Student: The target is bacterial NADPH-dependent 7-cyano-7-deazaguanine reductase: MSEEREKEGLKHLGNNTKYSMDYAPEVLETFVNKHPQNDYWVQFNCPEFTSFCPITGQPDFAEIRIAYLPNEKMVESKSLKLYLFSFRNHGDFHEDCINIIMKDLISLMNPKYIEVIGYFTPRGGISIYPFANYGMPNTKYEKMAEQRFIQHSIAK

The starting minibinder is: GLSRREYVIIFRAAFFRDLEKYFRKYLRDNGLDPNDPASQEIWREWLEFYDRPWADFDDFDFLV

Computed backbone of the complex, before any changes:
Amino acid sequence: MSEEREKEGLKHLGNNTKYSMDYAPEVLETFVNKHPQNDYWVQFNCPEFTSFCPITGQPDFAEIRIAYLPNEKMVESKSLKLYLFSFRNHGDFHEDCINIIMKDLISLMNPKYIEVIGYFTPRGGISIYPFANYGMPNTKYEKMAEQRFIQHSIAK
Amino acid sequence: GLSRREYVIIFRAAFFRDLEKYFRKYLRDNGLDPNDPASQEIWREWLEFYDRPWADFDDFDFLV
Repeated sequence: MSEEREKEGLKHLGNNTKYSMDYAPEVLETFVNKHPQNDYWVQFNCPEFTSFCPITGQPDFAEIRIAYLPNEKMVESKSLKLYLFSFRNHGDFHEDCINIIMKDLISLMNPKYIEVIGYFTPRGGISIYPFANYGMPNTKYEKMAEQRFIQHSIAK
Repeated sequence: GLSRREYVIIFRAAFFRDLEKYFRKYLRDNGLDPNDPASQEIWREWLEFYDRPWADFDDFDFLV
């Protein structure tokens, strides 16, 4: 069964595909938050984010962490995993990846608050840990986002 | 648009095609013969290691 599916996928790739199946926010799926009146945290730890270095071709892993306060909609976890795999060719711009992920999840879910951080493996001996957050404008959640920046410390 | 299953199949195949390109570069950079059984063993180890993130999309999740 798995071999037949792989054979069919390779057939499609060999026949007509240009490997243009990059960045695919359309794979994201949602379900309804049954408790929109409650503020509660949902956190995803995604340790298997992968991108290929455009210079060496080497696959690099990163851990992406996403924490949000849900509003009406919540993201389905397997669709999120597949969506993260669609960043295969964003290896040049780790900071950009984090901002794109946050923007797409805001558009998808309209969360009260969201934050995203990436722990990318070193390139040239430098680790890059970009962080982005967002709280709904003109609400207490916007103040939460501002306070998060005030509390930031390079010590840890 | 494509279904989740079609995206999984296509993305998984594309990932391993790109991985194979890198593996061939790895062999060249290290002076290794791709036809040597030792090189084939290394590729088998890479396949096993890099397939782990895809395991959640095994057939049990797609049966209906």

Tutor: Every structure and binding outcome here is a computed prediction, not a measurement.

Student: Binder R17, in helix 1, has no steady target contact. Does R17->P impair binding?

Tutor: Yes, predicted binding is greatly impaired, and the mutant has no reliable pose. Proline lacks a backbone NH, so it probably disrupts the helix.

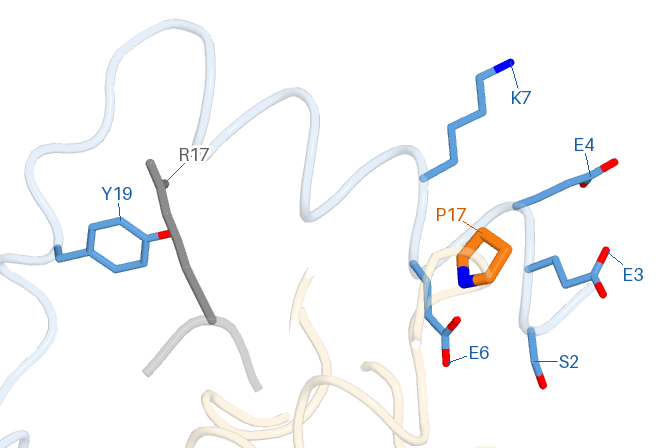
R17->P near target S2, E6 and Y19, with old side chains gray, new ones orange and target residues blue. In every panel, a dashed line is a polar contact in that particular model; the discussion ignores those that don't recur across predictions.

Student: Binder loop residue L2 makes no lasting contact, while F49 in helix 2 rests on target F61. True or false: L2->N with F49->L weakens binding.

Tutor: True, it is predicted to become far weaker, with no dependable placement. Losing the ring against target F61 may matter, but the swaps aren't separated.

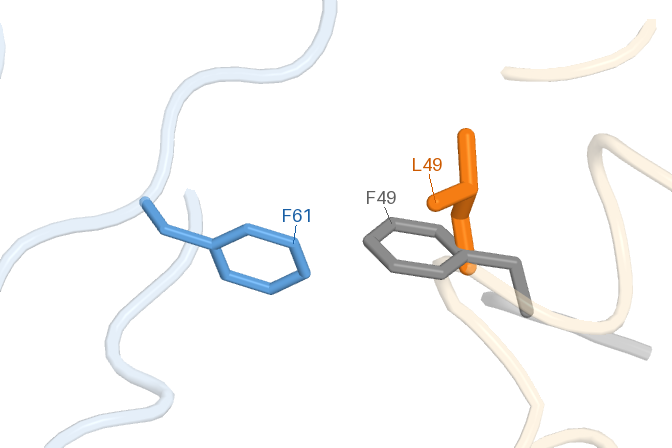
F49->L beside target F61.

Student: Binder L19 grazes target F52 and P59; loop residue D59 has no steady partner. Might L19->W with D59->E make a weaker binder?

Tutor: Yes, weaker in the model, and its position is uncertain. Tryptophan may be too bulky there, though either swap could contribute.

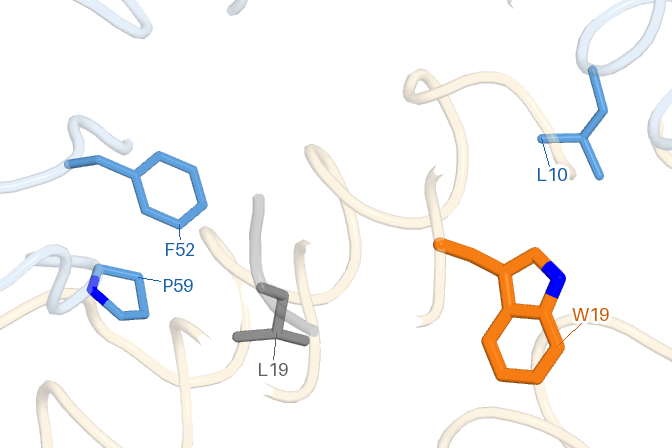
L19->W with target L10, F52 and P59.

Student: Binder R4 forms salt bridges with target E29 and E76, and binder D56 with target K81. Evaluate R4->D with D56->G: better, worse or equivalent?

Tutor: Far worse by prediction, with no settled pose. Aspartate could repel those glutamates, while glycine gives up a salt bridge and may loosen helix 2.

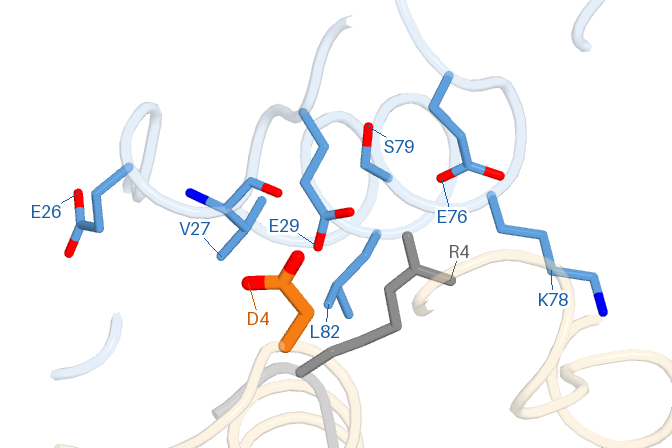
R4->D near target E29, E76 and K78.

Student: Does L19->E alone, at that light contact with target F52 and P59, impair binding?

Tutor: Yes, severely, the model predicts, and it cannot place the binder with confidence. A charge probably suits this nonpolar patch poorly.

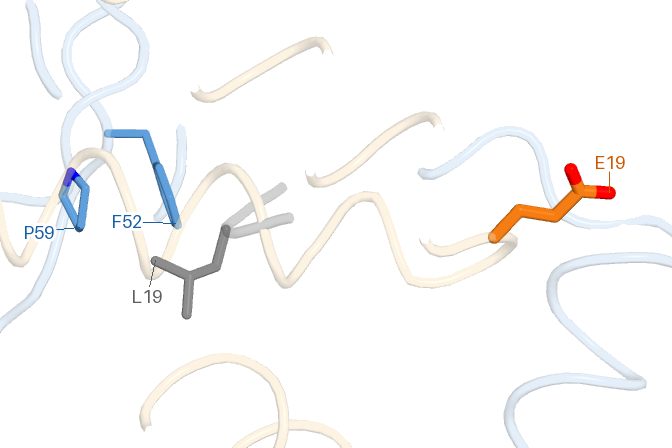
L19->E beside target F52 and P59.

Student: True or false: R4->Y, replacing the partner of target E29 and E76, weakens binding.

Tutor: True, predicted binding weakens and the pose is unclear. Tyrosine cannot form salt bridges, and its rigid ring may fit badly.

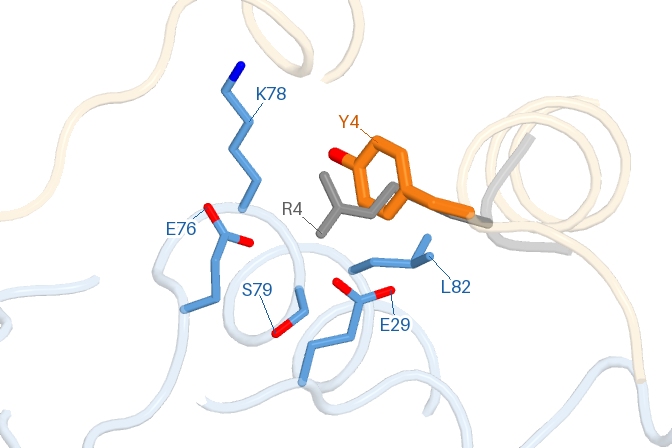
R4->Y among target E29, E76, K78, S79 and L82.

Student: Binder F15 lies against target T50 and F52, and binder F57 against target K81, L82 and F85. Would F15->V with F57->Y make a weaker binder?

Tutor: Yes, a much weaker one is predicted, without a trustworthy pose. Valine may leave a gap, or tyrosine's hydroxyl may be awkward to bury.

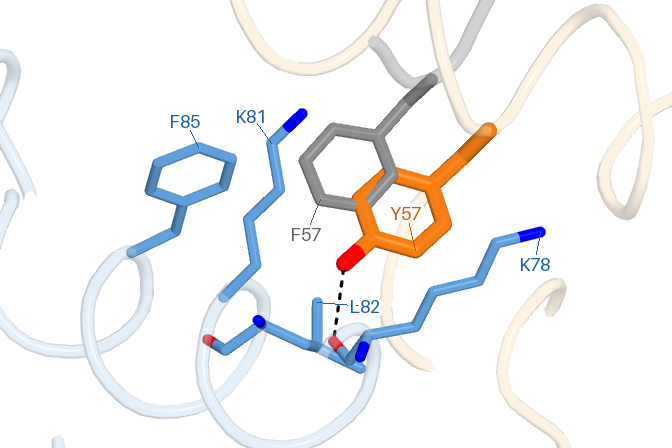
F57->Y beside target K78, K81, L82 and F85.

Student: Binder Y22 covers target G57, Q58 and P59. How would you evaluate Y22->R?

Tutor: A worse binder in the prediction, with no firm placement. A long, charged side chain may sit poorly on this uncharged stretch.

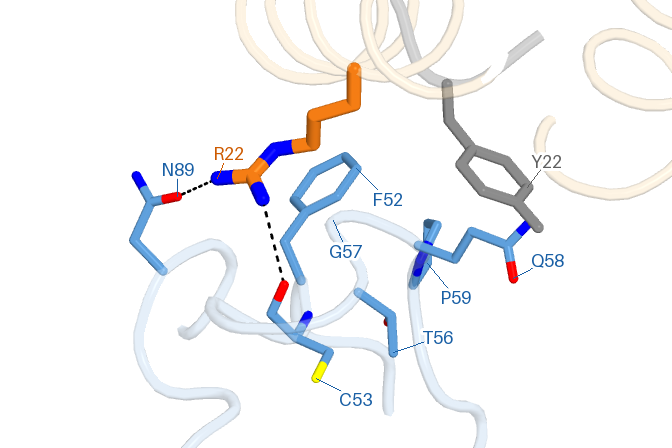
Y22->R near target F52, G57, Q58 and P59.

Student: In helix 1, R4 pairs with target E29 and E76; I10 meets target L13 and M21; F11 meets target M21, A24, L82 and S86; and A14 brushes target R88. Do R4->W, I10->L, F11->W and A14->F together impair binding?

Tutor: Yes, predicted binding falls sharply and no convincing pose emerges. The added bulk plausibly crowds the interface, but no single swap can be blamed.

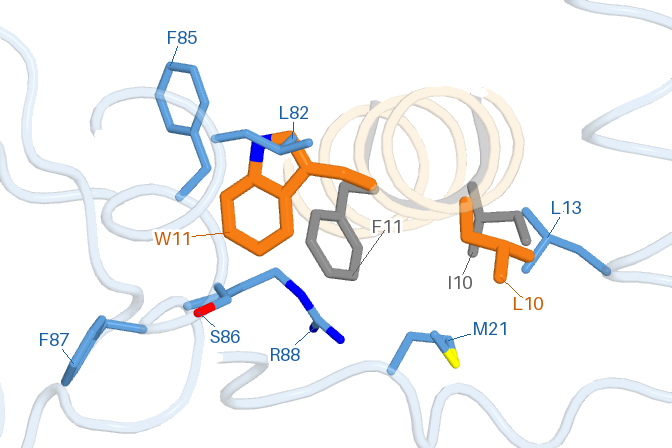
F11->W and I10->L near target L13, M21, L82 and S86.

Student: Binder D61, in a loop, just reaches target K78, and R4 has its two glutamate partners. True or false: R4->A with D61->A weakens binding.

Tutor: False; predicted binding barely shifts, and the parent stays. Binder A4 grazes target L82, and A61 has no steady contact. The salt bridges look dispensable, unless the second swap offsets their loss.

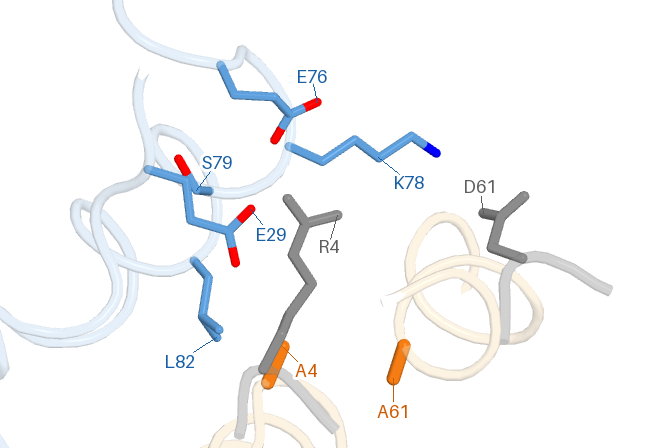
R4->A and D61->A, with target E29, E76, K78 and L82.

Student: Might Y22->I, replacing the ring over target G57, Q58 and P59, give a weaker binder?

Tutor: Yes, weaker as modelled, with an unresolved pose. Hydrophobicity alone seems insufficient here, and the branched shape may fit poorly.

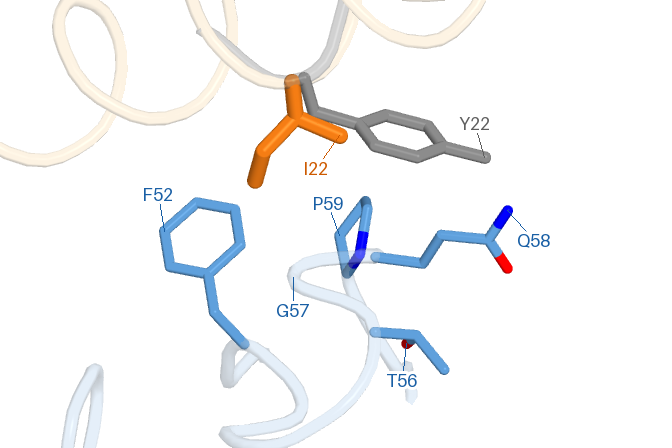
Y22->I near target F52, G57, Q58 and P59.

Student: Besides Y22 on that stretch, binder K25 skims target T56, and D29 has no steady contact. Binder P53 packs against target E48 and F85, with a backbone hydrogen bond to target K81. Evaluate Y22->N, K25->I, D29->V and P53->M together.

Tutor: A better binder by prediction, so this becomes the parent. N22 meets target F52 and G57, I25 rests on target T56 and G57, and V29 brushes target I55 and T56. M53 keeps proline's contacts.

Binder F15 trades target T50 for F85 and R88, and binder F11 gains target V27, while binder Y7 loses its hydrogen bond to target E26. Nonpolar cover over the target loop may help, as may removing a helical proline, but the credit belongs to the group.

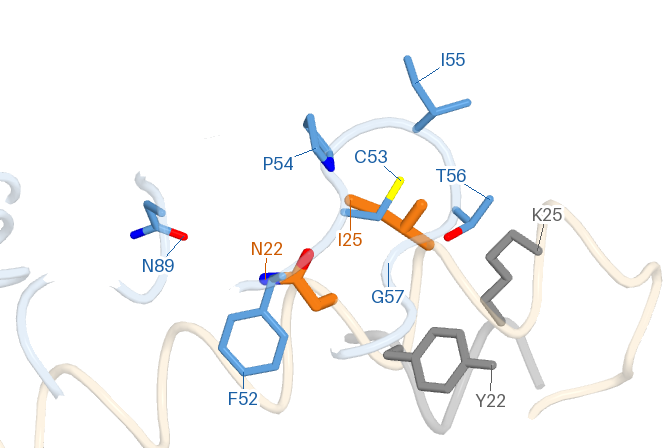
Y22->N and K25->I near target F52, I55, T56 and G57.

Student: In this parent, R4 still pairs with target E29 and E76. Does R4->L impair binding?

Tutor: No, it greatly improves predicted binding, and the mutant becomes the parent. L4 nestles against target E29, K78 and S79. Binder F15 regains target T50, and binder Y50 and M53 reach target F52 and F61 respectively, though binder I10 leaves target L13.

Shape seems to matter more than charge. Leucine may fill space that alanine leaves empty, without an aromatic's bulk, although those swaps came in the earlier parent.

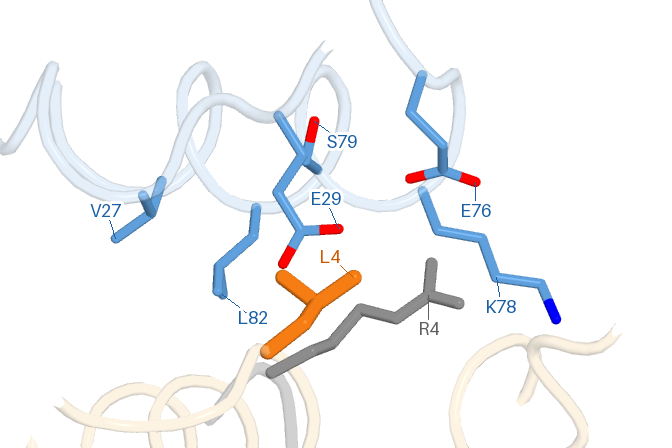
R4->L among target E29, E76, K78 and S79.

Student: Binder Y7 touches target V27, and binder F11 touches target M21, A24, V27, L82 and S86. True or false: Y7->W with F11->I weakens binding.

Tutor: False, it is predicted to bind more strongly, giving a new parent. W7 spans target Y19, E26 and V27, while I11 keeps only target L82. Binder D18 also stops sitting near the like-charged target D22. The smaller residue may make room for the larger ring one turn away, but neither swap is isolated.

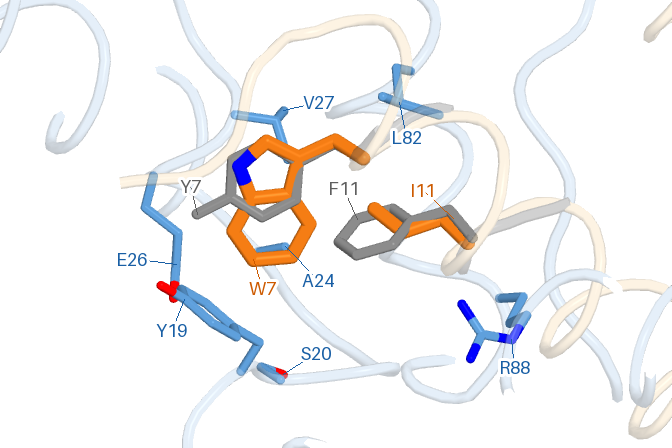
F11->I and Y7->W near target Y19, E26, V27 and L82.

Student: Binder L19 now packs against target F52. Would L19->M make a weaker binder?

Tutor: Not weaker, just equivalent in the prediction, so the parent stays. M19 keeps that contact. Given the tryptophan and glutamate mutants, a medium nonpolar side chain seems to suit this spot.

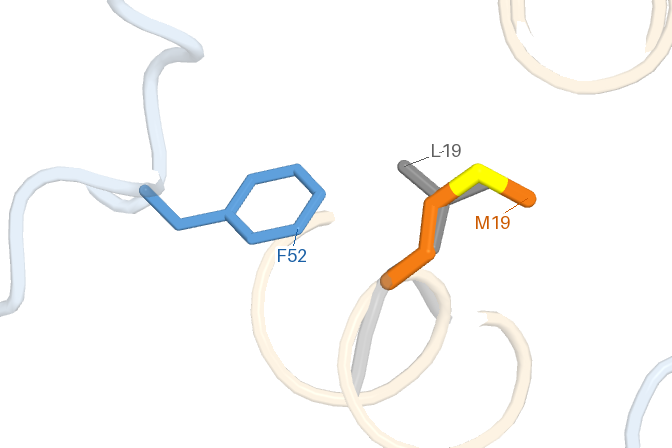
L19->M beside target F52.

Student: Binder E20 has no steady contact. Binder M53 lies on target E48, F61 and F85, its backbone bonded to target K81. Evaluate E20->Y with M53->K.

Tutor: Worse, the model predicts, and neither swap is kept. Y20 finds no partner. K53 loses target F61 and forms no salt bridge with target E48, retaining the other contacts. Binder Y50 also loses a hydrogen bond to target T50. Lysine may dislike the aromatic surroundings, though Y20 could contribute.

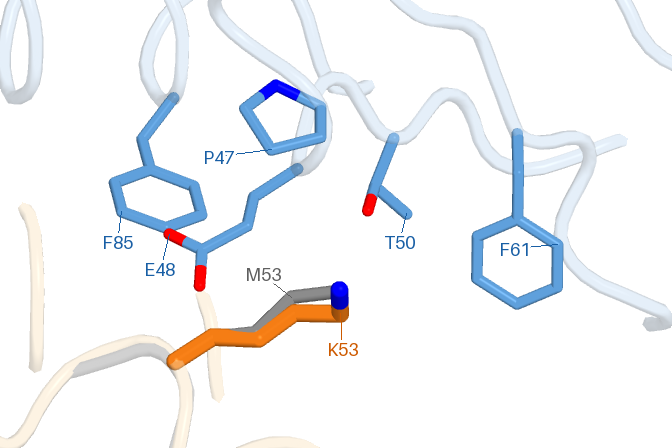
M53->K near target E48, F61 and F85.

Student: Binder R17 now sits near the like-charged target R88, and loop residue D33 has no steady contact. Does R17->P with D33->S impair binding?

Tutor: Yes, predicted binding is badly impaired. Neither new residue holds a target contact. Helix 2 gains some packing, but binder F15 loses target T50 and F85. As before, proline probably distorts helix 1, outweighing any relief from repulsion.

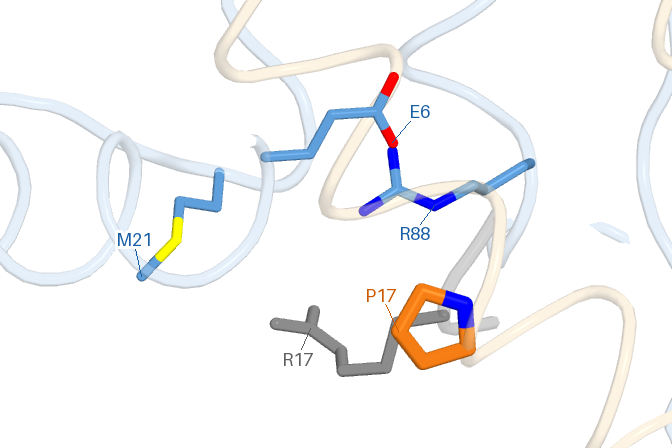
R17->P near target E6, M21 and R88.

Student: Which design comes out best overall?

Tutor: The last parent, carrying R4->L, Y7->W, F11->I, Y22->N, K25->I, D29->V and P53->M. It is predicted to bind far better than the start, with a confidently modelled interface: GLSLREWVIIIRAAFFRDLEKNFRIYLRVNGLDPNDPASQEIWREWLEFYDRMWADFDDFDFLV

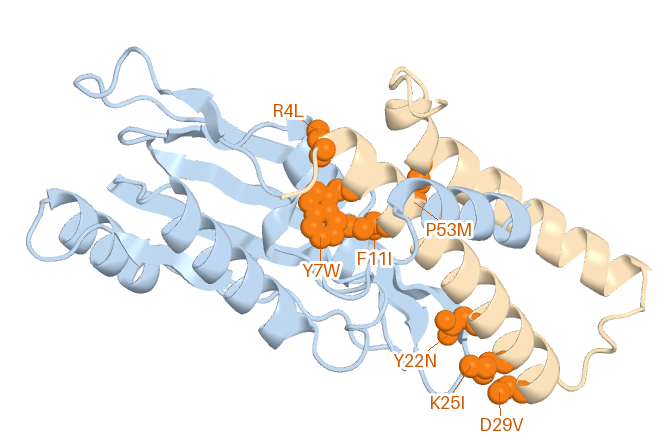
The final complex, with the target pale blue, the binder pale orange and changed side chains as orange spheres.

Student: What does this target want from a binder?

Tutor: The predictions favor nonpolar packing from both helices. Binder aromatics F15, F49, Y50, W54 and F57, together with M53, cover target F52, F61, L82 and F85. Binder D18 and D56 add salt bridges to target R88 and K81.

The clearest single gain is leucine at binder position 4, against target E29, K78 and S79. Position 19 takes leucine or methionine against target F52. W7 with I11 is favored as a pair beside target V27 and L82, while N22, I25 and V29 along target F52 to G57 are supported only as a group with M53.

On the binder, the predictions argue against proline at 17, glutamate at 19, tyrosine at 4, and arginine or isoleucine at 22. Less certainly, since these swaps came in combinations, they disfavor lysine at 53, shrinking F15 or F49, and crowding helix 1 with several large rings.